The target is a DUF7344 domain-containing protein from Natrinema, possibly a single domain of it: MVSVGRVLELLAEQRRRYALYCLEDRDDPLSVAELAAAVARMEQTDGEISADRRNRIELSLKHTHLPMVEQTSFVEYDSTASTVRLTDKPPAFEELLTVAETLEEPA

The starting binder is an antibody Fv: VH: EVQLVESGGGLVQPGRSLRLSCTTSGFTTTYREMSWFRQAPGKGLEWVGFIRSKYFGYTAEYAAFVKGRFTISRDDSRSIAYLQMTSLKPEDTAVYYCSRKPQGMTHGAYWGQGTLVTVSS VL: DILMTQTPLSLSVTPGQPASISCKSSQSLDDGTVYIFLYWYLQKPGQSPQLLIYENSNRASGVPERFSGSGSGTDFTLKIRRVEAEDVGVYYCMQRSYDGHTFGQGTKVEIK

The predicted pose of the binder on its target:
Amino acid sequence: MVSVGRVLELLAEQRRRYALYCLEDRDDPLSVAELAAAVARMEQTDGEISADRRNRIELSLKHTHLPMVEQTSFVEYDSTASTVRLTDKPPAFEELLTVAETLEEPA
Amino acid sequence: EVQLVESGGGLVQPGRSLRLSCTTSGFTTTYREMSWFRQAPGKGLEWVGFIRSKYFGYTAEYAAFVKGRFTISRDDSRSIAYLQMTSLKPEDTAVYYCSRKPQGMTHGAYWGQGTLVTVSS
Amino acid sequence: DILMTQTPLSLSVTPGQPASISCKSSQSLDDGTVYIFLYWYLQKPGQSPQLLIYENSNRASGVPERFSGSGSGTDFTLKIRRVEAEDVGVYYCMQRSYDGHTFGQGTKVEIK
Repeated sequence: MVSVGRVLELLAEQRRRYALYCLEDRDDPLSVAELAAAVARMEQTDGEISADRRNRIELSLKHTHLPMVEQTSFVEYDSTASTVRLTDKPPAFEELLTVAETLEEPA
Repeated sequence: EVQLVESGGGLVQPGRSLRLSCTTSGFTTTYREMSWFRQAPGKGLEWVGFIRSKYFGYTAEYAAFVKGRFTISRDDSRSIAYLQMTSLKPEDTAVYYCSRKPQGMTHGAYWGQGTLVTVSS
Repeated sequence: DILMTQTPLSLSVTPGQPASISCKSSQSLDDGTVYIFLYWYLQKPGQSPQLLIYENSNRASGVPERFSGSGSGTDFTLKIRRVEAEDVGVYYCMQRSYDGHTFGQGTKVEIK
């Protein structure tokens, strides 16, 4: 059982929201490196993504954001394979994520 | 109400080009993978290709039998996807469907009603 | 491309009897993850395809419990516990991957 407070905490950080939006758009597990590249694209509007920036994002996903999301069981994170996917989320969380994506309209 | 409407089909001579459009409405966001499928009369379904969302750079993949001849593109501001077909062959005769991933966790897709392309002299 | 082979290509079924459709892939769909991206669609006469089963064994919203999917590796099965008149149409399996998708040839189900 996941509290409303825990859900809102997950959605409070933009990088976690961007990661969740990317995962929502995939049918298959995504490597953390691929996820980091997609998140970097969403955070930057000028086109090119440096290797350093992608690596920093990847490290933050591996060490901070994915472990937080995994605690709710909303993702399955395989740290050995370094892959992640969304699980079947509660409908309420699914609706909140969709509303957040709509309001944010990621560039 | 969610809708996908394909348009642009018709009769075309072999070797010519045709562009199909897929207009979507009723979706909360436009940021999802879009696919094209086809079905020749009396035959089974075939995947033609897809275009990924902006999150993945709008990259596209194609079935081998159309690669180099067909191009998928999209305009998210107008909620339209396109299938540009060139060097059309009689074997390309089919009903063409567009399909889009829904919002949320639902897998599978919403499908349009299709548009018929007939390639014949 | 991953080839998907369905058997049988046609079924004639008395209402209330079970039906079973096999789908075989040219390579394993179990690539070391817990996920199997294998899908079943029904195309009723004159209609666009509709999703029945996603990710091998999950029923799509609104799909009756009489439909179930199972399988692993290269061998997958759709079962209809008790066929009803509204179940007529052509059933397709499909695999989805990052680089593309492929359908089986279809299995036509008719009422006898």

Each chain is numbered sequentially. Binder residues are marked VH or VL, and unmarked residues belong to the target. All structures and binding outcomes here are computed, and none comes from an assay.

The site is largely acidic. A loop carrying Arg26 and Asp27 follows helical Cys22, Glu24 and Asp25, with Ala38, Arg41 and Met42 on a neighbouring helix. Glu94 and Glu101 lie on a further helix, and Glu76 and Arg85 on strands. VH initially meets the helices and loop, while VL meets the loop and strands. Each variant is built on, and compared with, the best design so far, called the baseline.

The first change is phenylalanine in place of VH Arg32, in CDR-H1, and predicted binding worsens sharply. The arginine lies against Asp25 and forms a salt bridge with Glu101. The variant cannot be placed reliably on the target, plausibly because a neutral ring cannot supply that charge pairing.

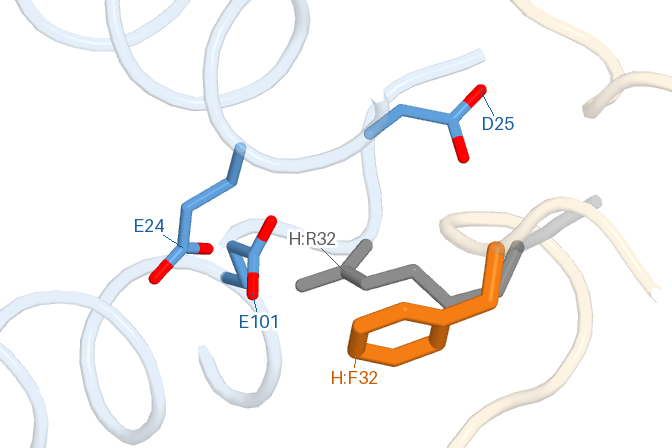
Phenylalanine in place of VH Arg32 near Asp25 and Glu101, with the old side chain gray, the new one orange and target residues blue. Here and below, any dashes link polar atoms that lie close in one sampled model; the discussion ignores those that don't recur across predictions.

With arginine in place of VH Lys54, in CDR-H2, the modelled complex is about equally stable. Both side chains only graze Arg41 and Pro106, and arginine also brushes Met42. The backbone of VH Tyr55 gains a hydrogen bond to Arg41, but the baseline stands.

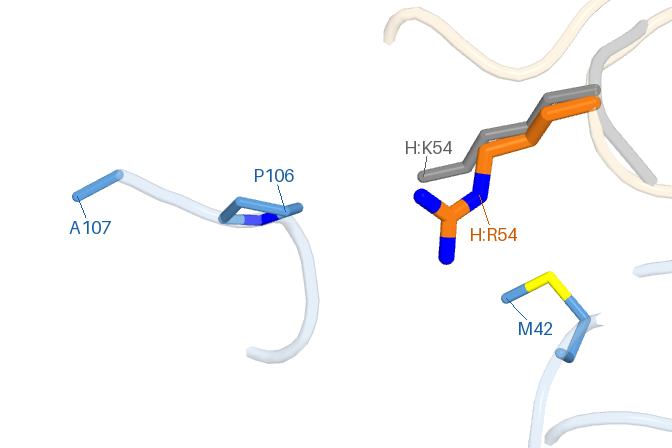
Arginine in place of VH Lys54, with Met42 and Pro106.

Under aspartate in place of VL Thr33, in CDR-L1, predicted affinity falls steeply. The threonine merely skims Pro29, so its contacts do not explain why the variant lacks a dependable binding mode. Repulsion from Asp27 and Asp28 is one possibility.

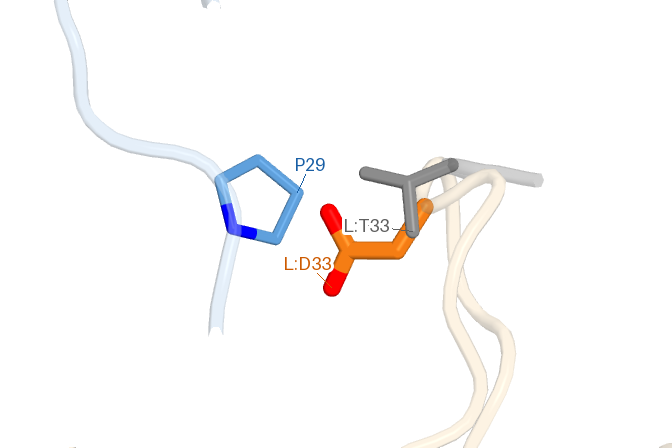
Aspartate in place of VL Thr33 beside Pro29, overlaid on the baseline complex.

Proline in place of VH Tyr55, in CDR-H2, is predicted to make a tighter binder. Tyrosine touches Tyr21, Cys22 and Met42 and hydrogen-bonds to Glu101. Proline sits against Cys22, Ala38 and Met42, and its backbone bonds to Arg41, while VH Tyr31 now reaches Tyr21 and Met42. The compact ring probably suits this nonpolar patch and may stiffen the loop. This variant becomes the baseline.

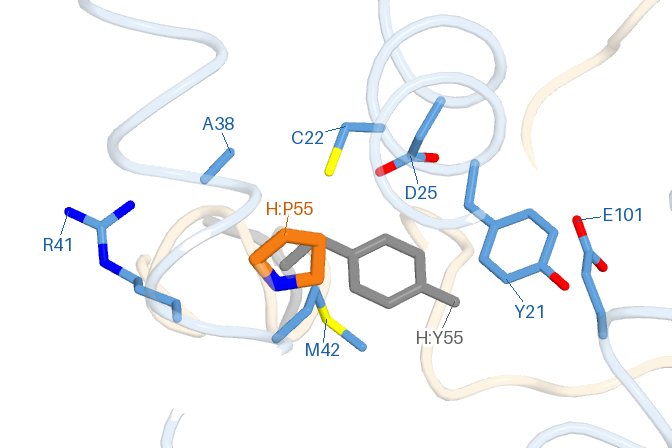
Proline in place of VH Tyr55, among Tyr21, Cys22, Ala38, Arg41 and Met42.

The next variant combines threonine in place of VH Ser53, isoleucine in place of VL Tyr39, tyrosine in place of VL Glu55 and histidine in place of VL Arg96. It is predicted to bind far less strongly. VH position 53 loses its hydrogen bond to Asp25, VL 39 its faint contact with Asp27, and VL 55 its salt bridge with Arg85. The histidine offers Asp27 a hydrogen bond where arginine made a salt bridge. No single change can be blamed.

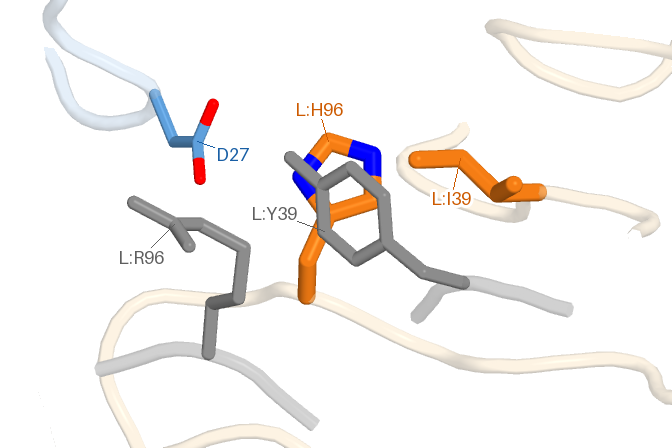
Histidine in place of VL Arg96 and isoleucine in place of VL Tyr39, with Asp27.

Asparagine in place of VH Ser53, serine in place of VH Lys54 and glutamate in place of VH Pro55 are tested with phenylalanine in place of the framework residue VL Tyr54. Computed binding worsens greatly, and no reliable complex emerges. The old VH residues engage Asp25 and the patch around Met42, while the tyrosine has no lasting contact. Charge on that nonpolar patch may be costly, though this variant does not isolate it.

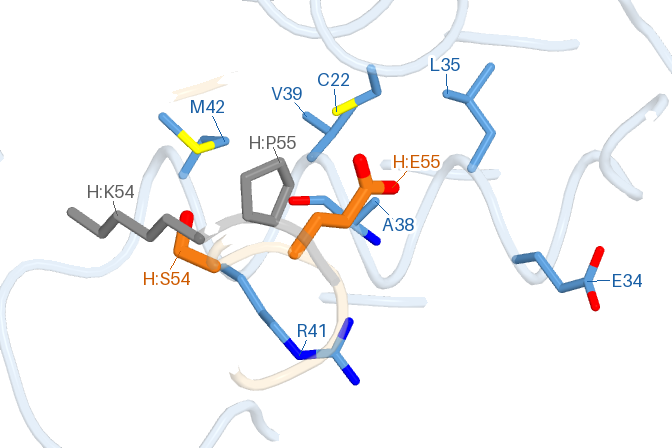
Glutamate in place of VH Pro55 and serine in place of VH Lys54, overlaid on the baseline complex near Cys22, Ala38 and Met42.

Following leucine in place of VH Phe56, in CDR-H2, the modelled complex is much less stable. Phenylalanine nestles among Cys22, Arg26, Leu30 and Ala38, whereas leucine reaches only Asp25 and Arg26. A smaller, branched side chain apparently cannot fill this pocket.

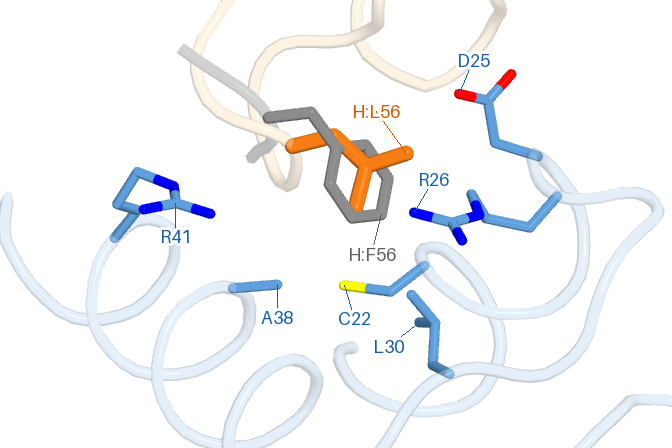
Leucine in place of VH Phe56, with Cys22, Arg26, Leu30 and Ala38.

Under histidine in place of VH Tyr31, arginine in place of VH Glu33, and tryptophan in place of both VH Gly57 and VL Tyr98, predicted affinity drops a long way. Histidine keeps Met42 but trades Tyr21 and Glu101 for Glu105. Arginine retains the backbone bond to Asp25 yet brings positive charge close to Arg26. The VH tryptophan meets Ala37 and Arg41, and the VL one preserves contact with Arg26. Repulsion and a disturbed CDR-H2, which loses its bond to Arg41, may both contribute.

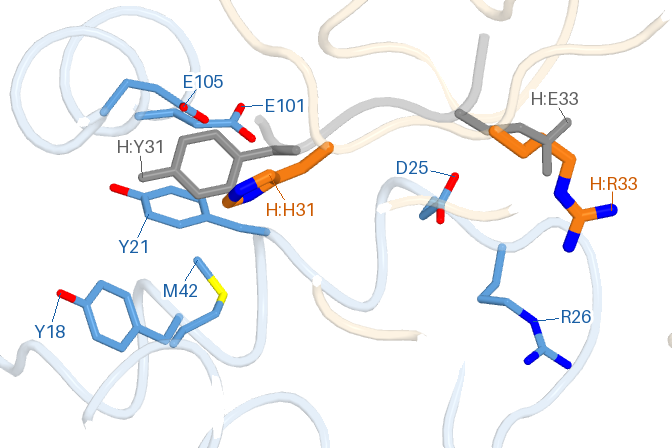
Histidine in place of VH Tyr31 and arginine in place of VH Glu33, with Tyr21, Asp25, Arg26 and Glu105.

Tryptophan in place of VH Lys101, in CDR-H3, likely makes a far looser binder. Lysine hydrogen-bonds to the backbone of Asp25 and pairs with Asp27, while tryptophan hardly reaches either. This acidic loop seems to need the charged amine.

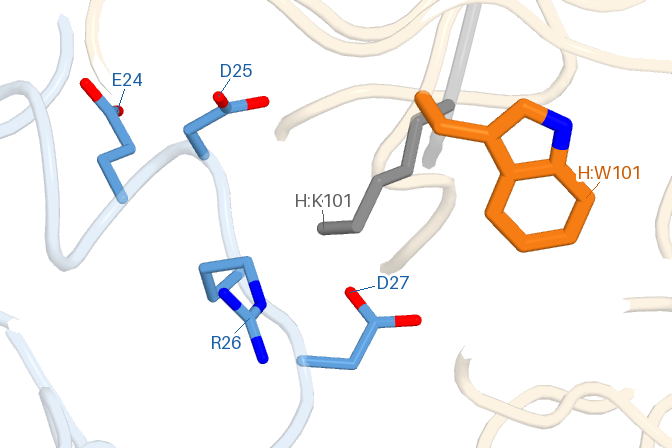
Tryptophan in place of VH Lys101, beside Asp25 and Asp27.

The variant with glutamine in place of VH Phe56 is expected to bind much less strongly. Its position on the target is uncertain, but a flexible amide is presumably a poor substitute for a ring against Cys22, Leu30 and Ala38.

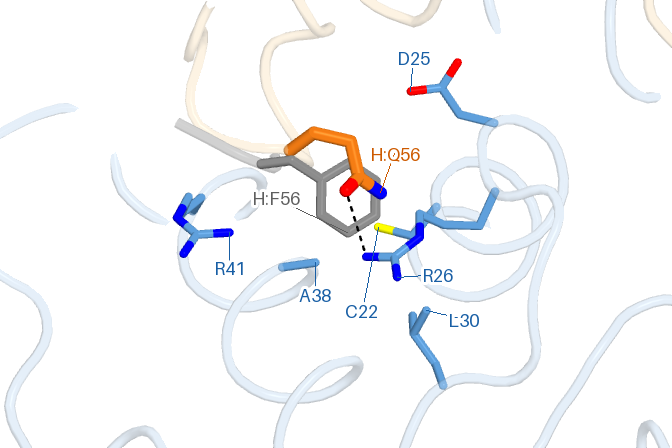
Glutamine in place of VH Phe56, with Cys22, Leu30 and Ala38.

Next come phenylalanine in place of VH Arg32, alanine in place of VH Glu33, arginine in place of VH Lys54 and glycine in place of VL Phe37. Predicted binding worsens severely. The binder moves, and these positions lose their respective contacts with Glu101, Asp25, Met42 and Asp27. The phenylalanine, costly alone earlier, may be enough to account for this.

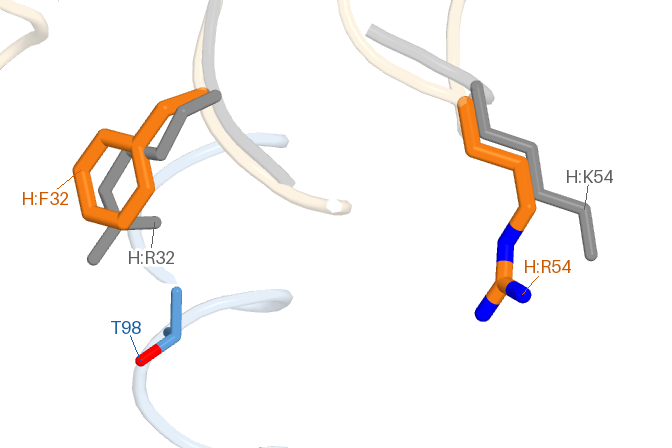
Phenylalanine in place of VH Arg32 and arginine in place of VH Lys54, with Thr98 and the baseline binder overlaid on the variant complex.

Following serine in place of VH Thr106, in CDR-H3, the computed complex is about as stable as before. Threonine touches Pro91 and hydrogen-bonds to Glu94, which serine only brushes. Those contacts appear dispensable, and the baseline is kept.

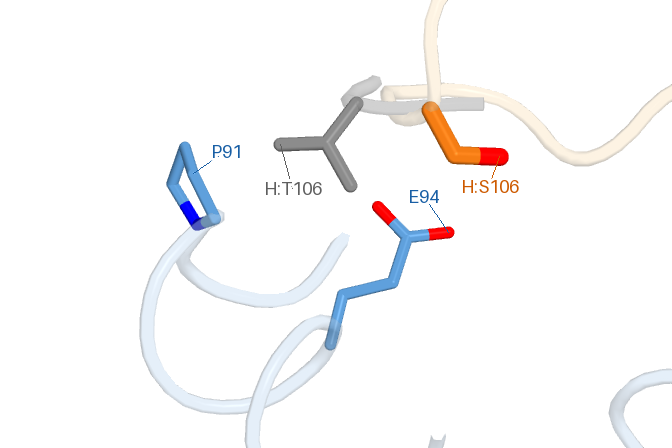
Serine in place of VH Thr106, with Pro91 and Glu94.

Under tyrosine in place of VH Arg32, predicted affinity moves far downward. A hydrogen bond to Glu101 replaces the salt bridge. Together with the phenylalanine result, this suggests that the position needs positive charge and that polarity alone is insufficient.

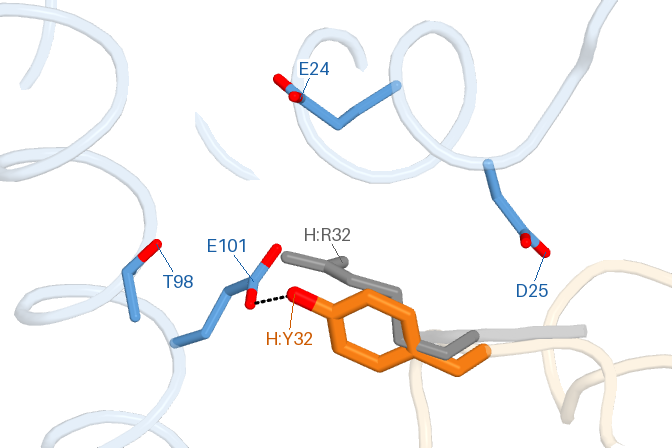
Tyrosine in place of VH Arg32, near Glu24 and Glu101.

Isoleucine in place of VH Phe56 is predicted to give a much looser binder. No trustworthy arrangement replaces the ring's contacts with Cys22, Arg26, Leu30 and Ala38. As with leucine, hydrophobicity without a broad, flat shape seems inadequate.

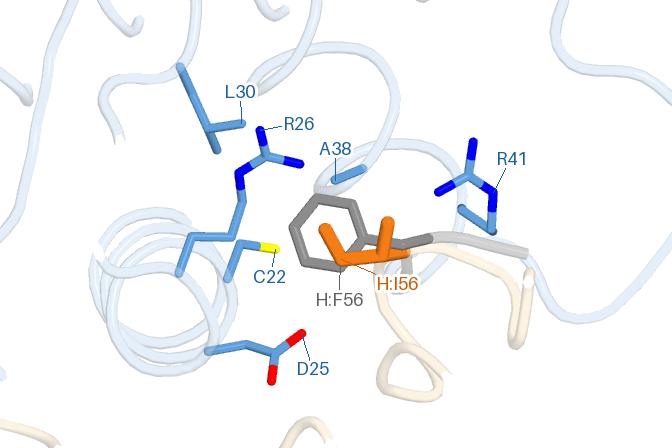
Isoleucine in place of VH Phe56, with Cys22, Arg26, Leu30 and Ala38.

The variant with glutamate in place of VH Gly57, in CDR-H2, binds more strongly in the prediction. Glycine scarcely meets Arg41, whereas glutamate lies along it and forms a salt bridge. Other bonds rearrange around Glu94 and Glu101, but pairing with a basic residue on this acidic surface is the likeliest reason for the gain. This variant becomes the baseline.

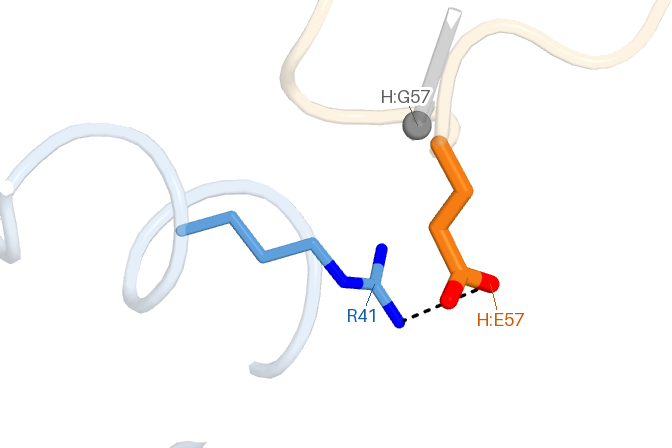
Glutamate in place of VH Gly57, beside Arg41.

The next variant has arginine in place of VH Lys54 and, in CDR-H3, lysine in place of VH Gln103, asparagine in place of VH Gly104 and serine in place of VH Thr106. Predicted binding improves, and all four changes are carried forward. The binder settles differently. Where glutamine hydrogen-bonded to Glu101, lysine forms salt bridges with both Glu94 and Glu101. The other three positions, previously in slight contact, now make hydrogen bonds: arginine to the backbone of Arg41, asparagine to Lys89 and serine to Asp88. The arginine and serine were neutral alone on earlier baselines, which hints at the lysine and asparagine, but the credit cannot be divided.

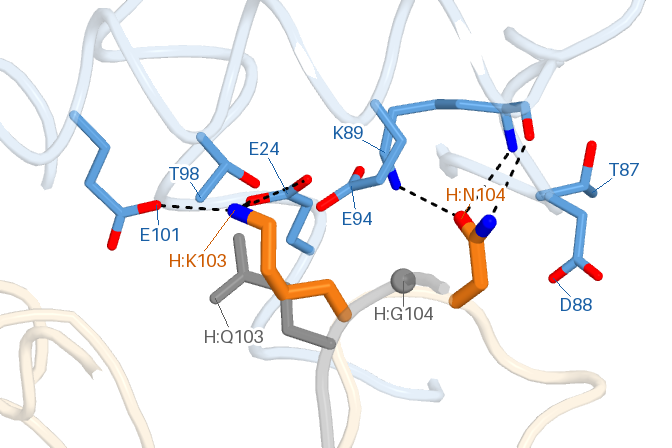
Lysine in place of VH Gln103 and asparagine in place of VH Gly104, with Asp88, Lys89, Glu94 and Glu101.

With tyrosine in place of VH Phe56, the modelled complex is about equally stable. The ring keeps all four pocket contacts and adds a hydrogen bond to the backbone of Cys22, without evident benefit. Aromatic shape appears to be what counts, and phenylalanine stays.

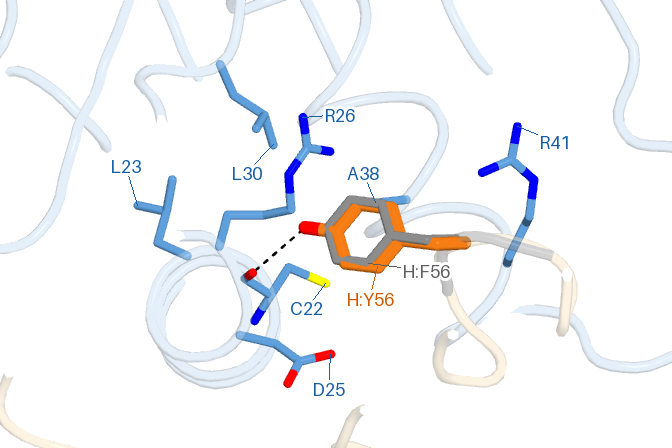
Tyrosine in place of VH Phe56, with Cys22, Arg26, Leu30 and Ala38.

The best design carries VH Arg54, Pro55, Glu57, Lys103, Asn104 and Ser106, with VL unchanged, and is predicted to bind far better than the start: VH: EVQLVESGGGLVQPGRSLRLSCTTSGFTTTYREMSWFRQAPGKGLEWVGFIRSRPFEYTAEYAAFVKGRFTISRDDSRSIAYLQMTSLKPEDTAVYYCSRKPKNMSHGAYWGQGTLVTVSS VL: DILMTQTPLSLSVTPGQPASISCKSSQSLDDGTVYIFLYWYLQKPGQSPQLLIYENSNRASGVPERFSGSGSGTDFTLKIRRVEAEDVGVYYCMQRSYDGHTFGQGTKVEIK

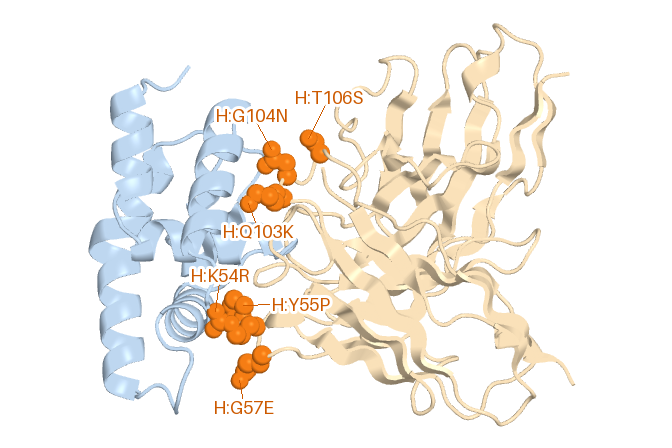
The final complex, with the target pale blue, the binder pale orange and side chains differing from the start as orange spheres.

The predictions favor a binder that answers this target's charges locally. VH Arg32 and Lys101 supply positive charge to Glu101 and Asp27, and VH Glu57 supplies negative charge to Arg41. The nonpolar surface around Cys22 and Ala38 suits a compact proline at VH 55 and an aromatic ring at VH 56. Supported only in combination are VH Lys103 between Glu94 and Glu101, polar CDR-H3 neighbours facing Asp88 and Lys89, and retention of VH Ser53, VL Glu55 and VL Arg96 against Asp25, Arg85 and Asp27. The predictions disfavor aromatics at VH 32 or 101, non-aromatic side chains at VH 56, aspartate at VL 33 and, more tentatively, positive charge at VH 33 beside Arg26.